Biochemist: The target is a DUF7674 domain-containing protein from Cytophagales.

Target sequence: MKNEISRNELLNILANRIPEARREFMRMPDQLSVAAILNKLFDITASLISQHKFRVVKRCLLVAEDLLKEGDHDIRTSLKTVYMYRLATLLYKRDAQSEFVHFLLPIGLRTEFHRNTYPDE

Starting minibinder: SLEEVNARIRRLVDRLMDFAESRKPPSPEEQKEIKELLEEARELLKEERRLMEEERRRGGGGRRPRQ

Co-folded model of the target and the binder:
């Protein structure tokens, strides 16, 4: 059966897909908005990039890709407007770390990154 | 196709991460391979961006004529 991922499932999915961050997601209050949760995902992603933990960064990007494809409207919208917006801003710096993260982007996230970097009217 | 180029980039990056997981410093031959993999990934990223830009131009060119 095809079901969209909902806000209620979001924290558990993140904790299971990114074991290295399980404790951080399980500490979050149950009533946080999708935007708040995805801001936390970005903060974790950015921290892992700065630590050069790129295998874990890859896991963060892969779950974000799945959320873009299978999340409900609120999740898909927040992924684009919160997570991808901040990620594109981070990657705009064009340093070596940013280049490596560029290589790691799945196709859906890469499409959103391109849209944010080269916007049309 | 965009999917084929993206998949190839990701496989090159997986190979690069295999080197990063090794407990030994890379040999001079391995250092050369790492550099070549990075250069190939950069070229594929340029190709991917070109393909994305081509799709954008084709999708963005239409305008309805007016009287």

Structural biologist: All structures and outcomes here are computational predictions, untested by experiment.

Biochemist: The first round is Asn6→Gln + Glu53→Asp, in the binder's first and second helices. What's the likely effect?

Structural biologist: The starting design has no reliable placement on the target, so neither residue has known partners. Likely no real change. These conservative edits leave the placement uncertain and are dropped.

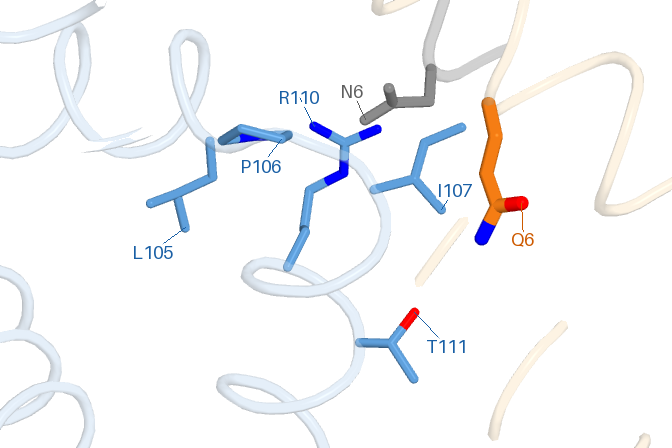
Asn6→Gln near target Ile107 and Arg110, with the old side chain gray, the new one orange and target residues blue. Only one of the repeated predictions is pictured each time, with dashes for its possible hydrogen bonds; the text goes by what most predictions agree on, which may be fewer bonds.

Biochemist: How do you rate Glu48→Gln, in the second helix, for affinity?

Structural biologist: Negative, most likely. It removes a charge, but with neither version convincingly docked, contacts can't explain the loss.

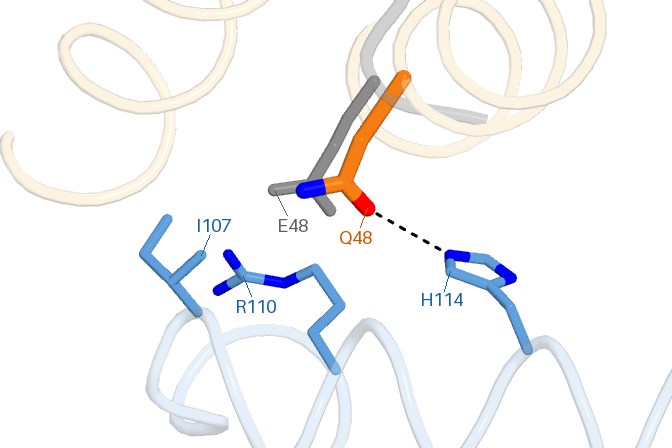
Glu48→Gln with target Ile107, Arg110 and His114.

Biochemist: Is Arg64→Phe, in the binder's tail, an improvement?

Structural biologist: No, it's predicted to be on par. The binding mode stays unresolved, and the start remains the running best.

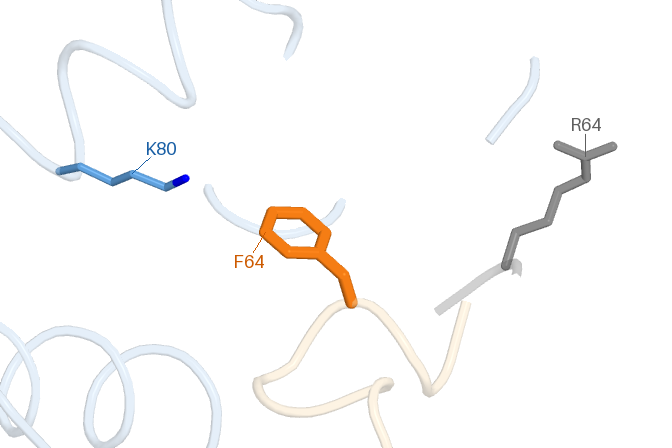
Arg64→Phe with target Lys80, the old binder overlaid on the new pose.

Biochemist: Is binding impaired by Glu21→Met, in the first helix?

Structural biologist: Yes, in the prediction, so the glutamate stays. Neither version settles in a trustworthy position, leaving the cause unclear.

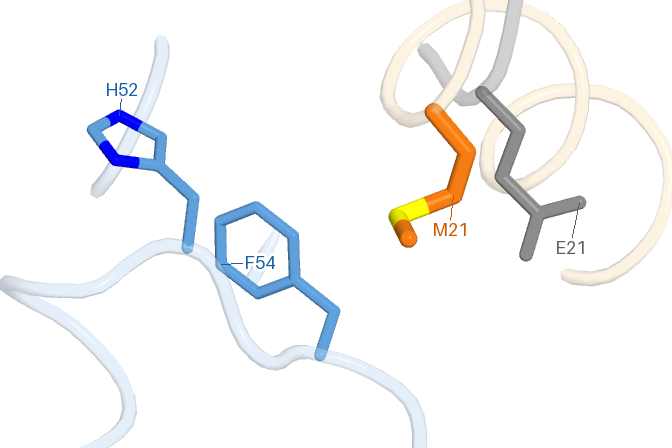
Glu21→Met with target His52 and Phe54, the old binder overlaid on the new pose.

Biochemist: Does Met17→Val, in the same helix, make the binder stick better?

Structural biologist: Yes, predicted binding improves, and the edit is kept. The binder now docks credibly, with Val17 against target Phe54, Arg55 and Phe100. A compact hydrophobic side chain may let the helix sit closer to this aromatic patch.

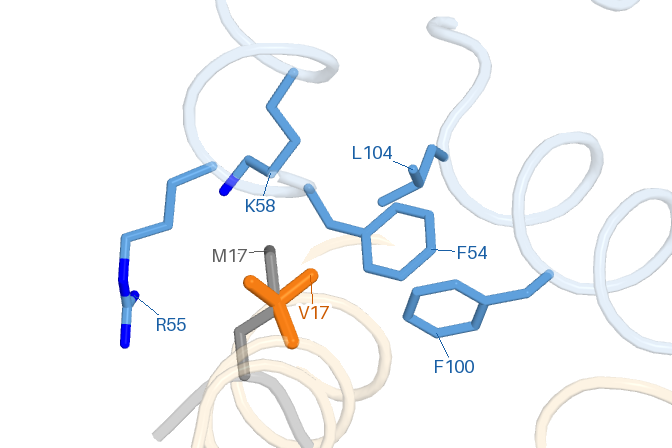
Met17→Val with target Phe54, Arg55 and Phe100.

Biochemist: Leu38, in the binder's second helix, rests on target Phe103. What should I expect from Leu38→Phe?

Structural biologist: Likely a gain in binding, and it carries forward. The partner is still Phe103, but a broad aromatic ring may cover it better.

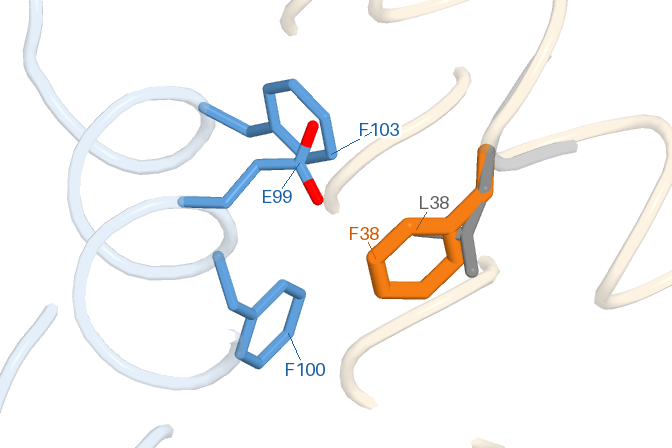
Leu38→Phe with target Glu99, Phe100 and Phe103.

Biochemist: Neither Arg10, in the binder's first helix, nor Arg64 holds a lasting contact. How does Arg10→Glu + Arg64→Phe rate?

Structural biologist: Positive, most likely, and both are kept. Glu10 forms a salt bridge with target Lys58, binder Asp14 switches from that lysine to target Arg55, and binder Ala20 meets target Phe54. Phe64 finds no stable partner. Better charge matching is a plausible cause, though this round doesn't separate the edits.

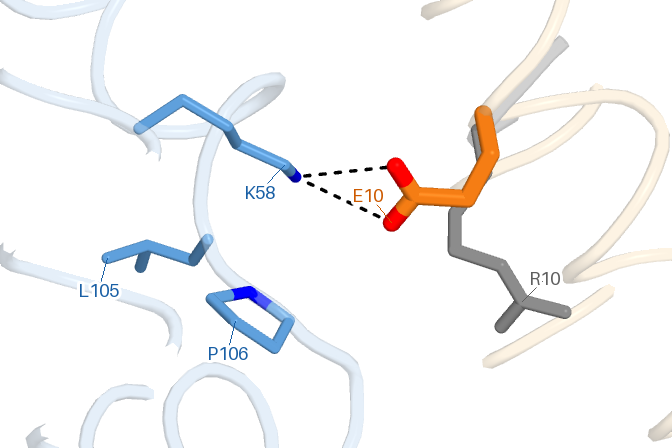
Arg10→Glu with target Lys58, Leu105 and Pro106.

Biochemist: Ala41, in the binder's second helix, also touches target Phe103. Does Ala41→Leu beat the running best?

Structural biologist: Yes, a predicted improvement, so it stays. Leucine meets the same ring and probably fills space that alanine leaves empty.

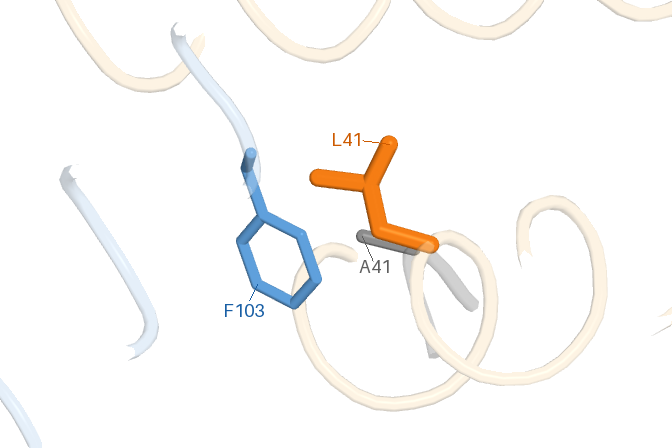
Ala41→Leu with target Phe103.

Biochemist: Next door, binder Arg42 makes a salt bridge with target Glu99 and lies against Phe103. Does Arg42→Lys impair binding?

Structural biologist: Yes, severely in the model, and it's rejected. Lysine still reaches Phe103 but loses the salt bridge. Binder Val13 also parts from target Phe103, and binder Phe38 from target Glu99. Charge alone seems insufficient; arginine's reach and flat, hydrogen-bonding tip may be what fits.

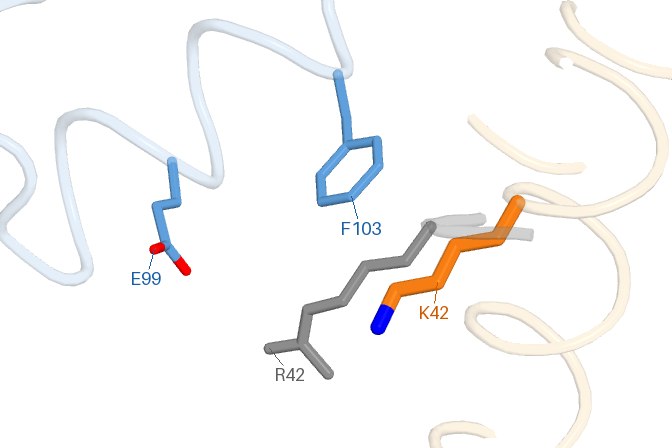
Arg42→Lys with target Glu99 and Phe103.

Biochemist: The binder's last residue, Gln67, grazes target Lys69. Does Gln67→Ser help it stick?

Structural biologist: No, predicted binding stays roughly where it is, and the edit is dropped. Serine has no regular partner, suggesting that the faint contact matters little.

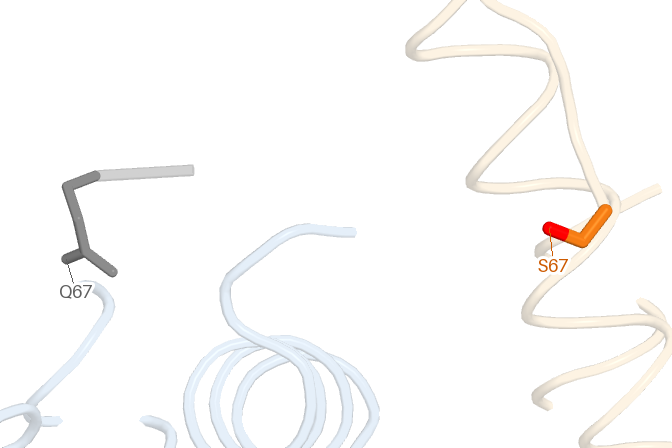
Gln67→Ser, the old binder overlaid on the new pose, with no target residue close enough to draw.

Biochemist: Binder Asn6 sits against target Ile107, while Arg42 has its contacts with target Glu99 and Phe103. What's the likely effect of Asn6→Ser + Arg42→Gln?

Structural biologist: Likely a large loss, and both are discarded. The binder no longer docks reliably. Removing Arg42's salt bridge is a suspect, given the lysine result, but the serine could contribute.

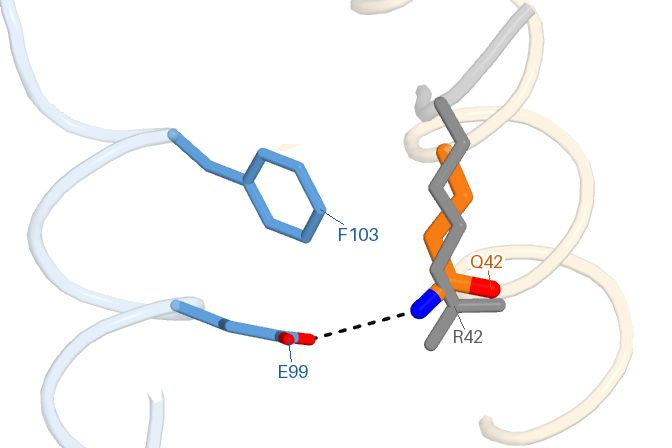
Arg42→Gln with target Glu99 and Phe103.

Biochemist: In the running best, Glu48 touches target Ile107 and forms a salt bridge with Arg110. How do you rate Glu48→Gln in this setting?

Structural biologist: Strongly negative, most likely, so Glu48 stays. The placement becomes uncertain. Glutamine is similar in shape but neutral, which points to the charge pairing as an anchor.

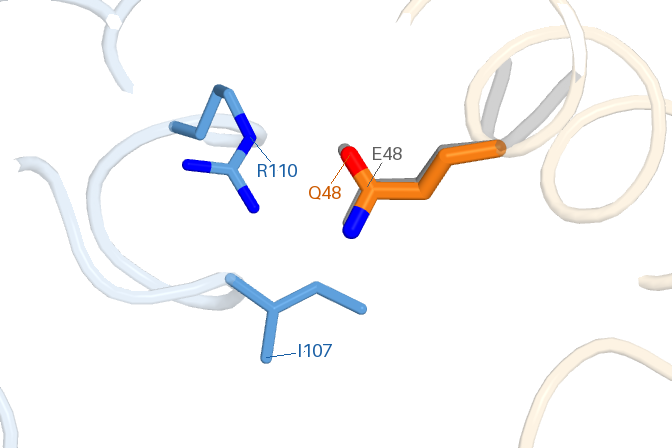
Glu48→Gln with target Ile107 and Arg110, the variant overlaid on the earlier design's pose.

Biochemist: Along the binder's second helix, Leu45 contacts target Phe103 and Arg110, Arg49 contacts His114, and Met52 contacts Thr111. The tail's Arg63 has no fixed partner. Is Leu45→Val + Arg49→Met + Met52→Val + Arg63→Ile an improvement?

Structural biologist: Yes, a predicted one, and all four carry forward. Val45 keeps the same partners, Met49 spans target Arg110, Thr111 and His114, Val52 adds target Ile107, and Ile63 remains free. Closer packing and less positive charge near target Arg110 may help, but no single edit can take the credit.

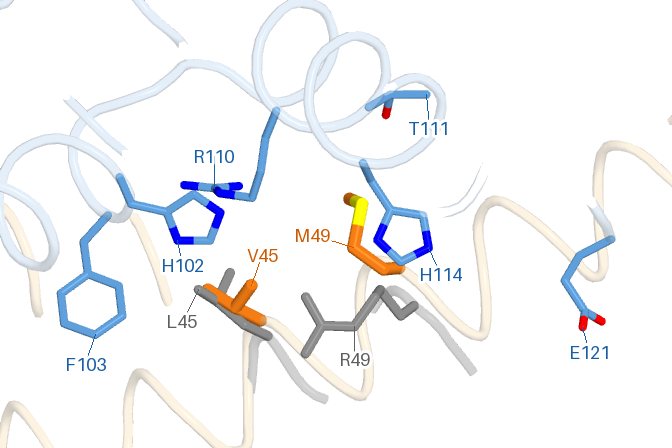
Leu45→Val + Arg49→Met with target Phe103, Arg110, Thr111 and His114.

Biochemist: Binder Gln67 now has no persistent contact. Is binding impaired by Gln67→Asn?

Structural biologist: No, it's predicted to be preserved, and the running best stands. Asparagine finds no partner either, consistent with a tail tip outside the interface.

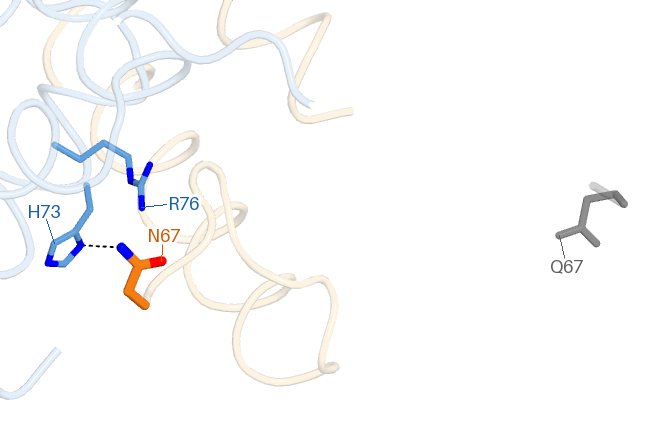
Gln67→Asn with target His73 and Arg76, the old binder overlaid on the new pose.

Biochemist: Binder Asn6 now just brushes target Ile107 and Arg110, and Val45 lies against target Phe103 and Arg110. Does Asn6→Arg + Val45→Ile make it stick better?

Structural biologist: No, predicted binding is much worse, and neither is kept. The docking becomes unreliable. Arg6 might repel target Arg110, or isoleucine's shape might fit poorly; the pair can't be disentangled.

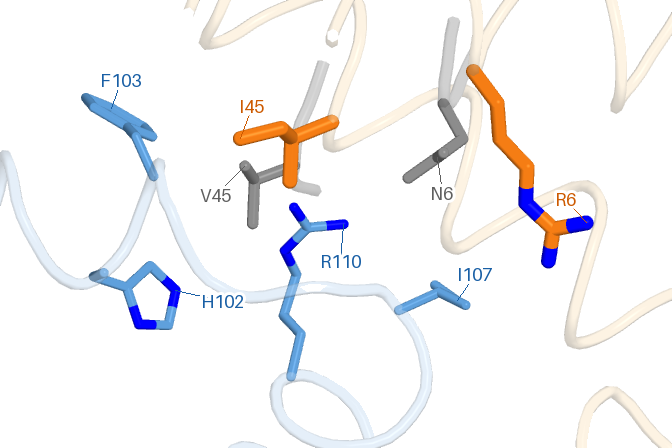
Asn6→Arg + Val45→Ile with target Phe103, Ile107 and Arg110.

Biochemist: Binder Phe38 leans on target Glu99 and Phe103. What's the likely effect of Phe38→Arg?

Structural biologist: Likely no real change, so Phe38 stays. Arginine keeps the Phe103 contact, forms a salt bridge with target Glu99 and hydrogen-bonds to the backbone of target Ala96. These polar bonds may offset the lost ring.

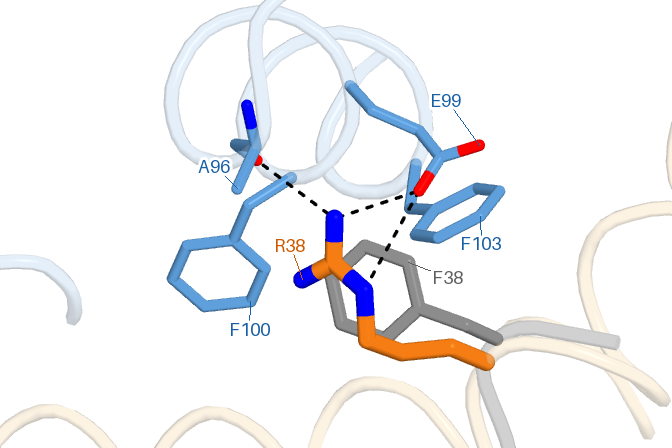
Phe38→Arg with target Ala96, Glu99 and Phe103.

Biochemist: With binder Asn6 skimming target Ile107 and Arg110, and Leu41 against target Phe103, how does Asn6→Lys + Leu41→Ala rate?

Structural biologist: Negative, most likely, and both are dropped. Lys6 contacts Ile107 and Ala41 still touches Phe103, while binder Asp14 replaces Glu10 as the partner of target Lys58. Undoing the earlier gain from leucine probably costs packing, though the lysine may share the blame.

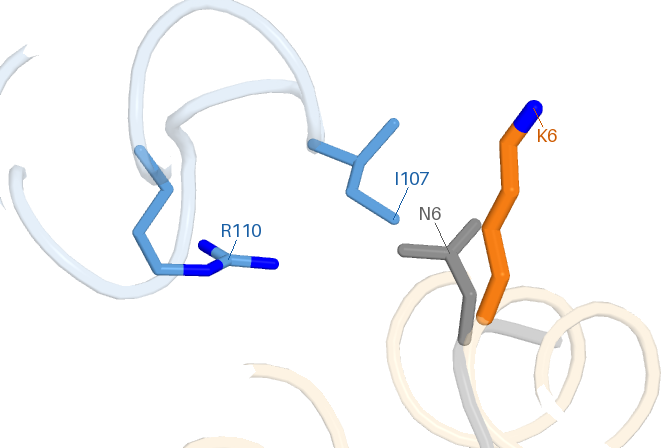
Asn6→Lys with target Ile107 and Arg110.

Biochemist: Which design comes out best overall?

Structural biologist: The one from round thirteen, predicted to bind far better than the start, with a confidently modelled interface. It carries Arg10→Glu + Met17→Val + Leu38→Phe + Ala41→Leu + Leu45→Val + Arg49→Met + Met52→Val + Arg63→Ile + Arg64→Phe.

Final sequence: SLEEVNARIERLVDRLVDFAESRKPPSPEEQKEIKELFEELRELVKEEMRLVEEERRRGGGGIFPRQ

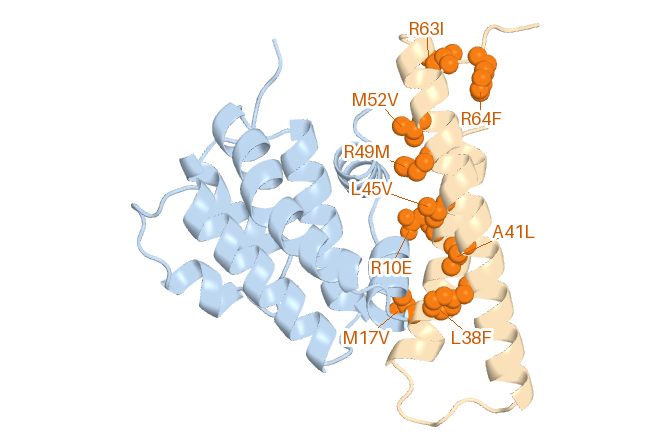
The final complex, with the target pale blue, the binder pale orange and side chains that differ from the start as orange spheres.

Biochemist: So what does this target want from a binder?

Structural biologist: The predictions favor two helices covering a hydrophobic patch, flanked by matched charges. Binder Val13, Phe38, Leu41 and Val45 surround target Phe103. Position 41 prefers leucine to alanine, and 38 suits a large side chain, phenylalanine or arginine. Compact Val17, with Leu16 and Ala20, covers the patch around target Phe54 and Phe100, while Met49 and Val52 extend the packing toward target Ile107, Thr111 and His114.

Acidic binder residues suit the target's basic ones: Glu10 faces Lys58, Asp14 and Asp18 face Arg55, and Glu48 faces Arg110. Binder Glu21 hydrogen-bonds to the backbone of target Phe54 and Arg55, and target Glu99 is best met by arginine at binder position 42.

The predictions argue against replacing Arg42, even with lysine, neutralizing Glu48, or putting methionine at 17 or 21. Positive charge at binder position 6 is suspect, though tried only alongside other edits, and changing the tail's tip offers little.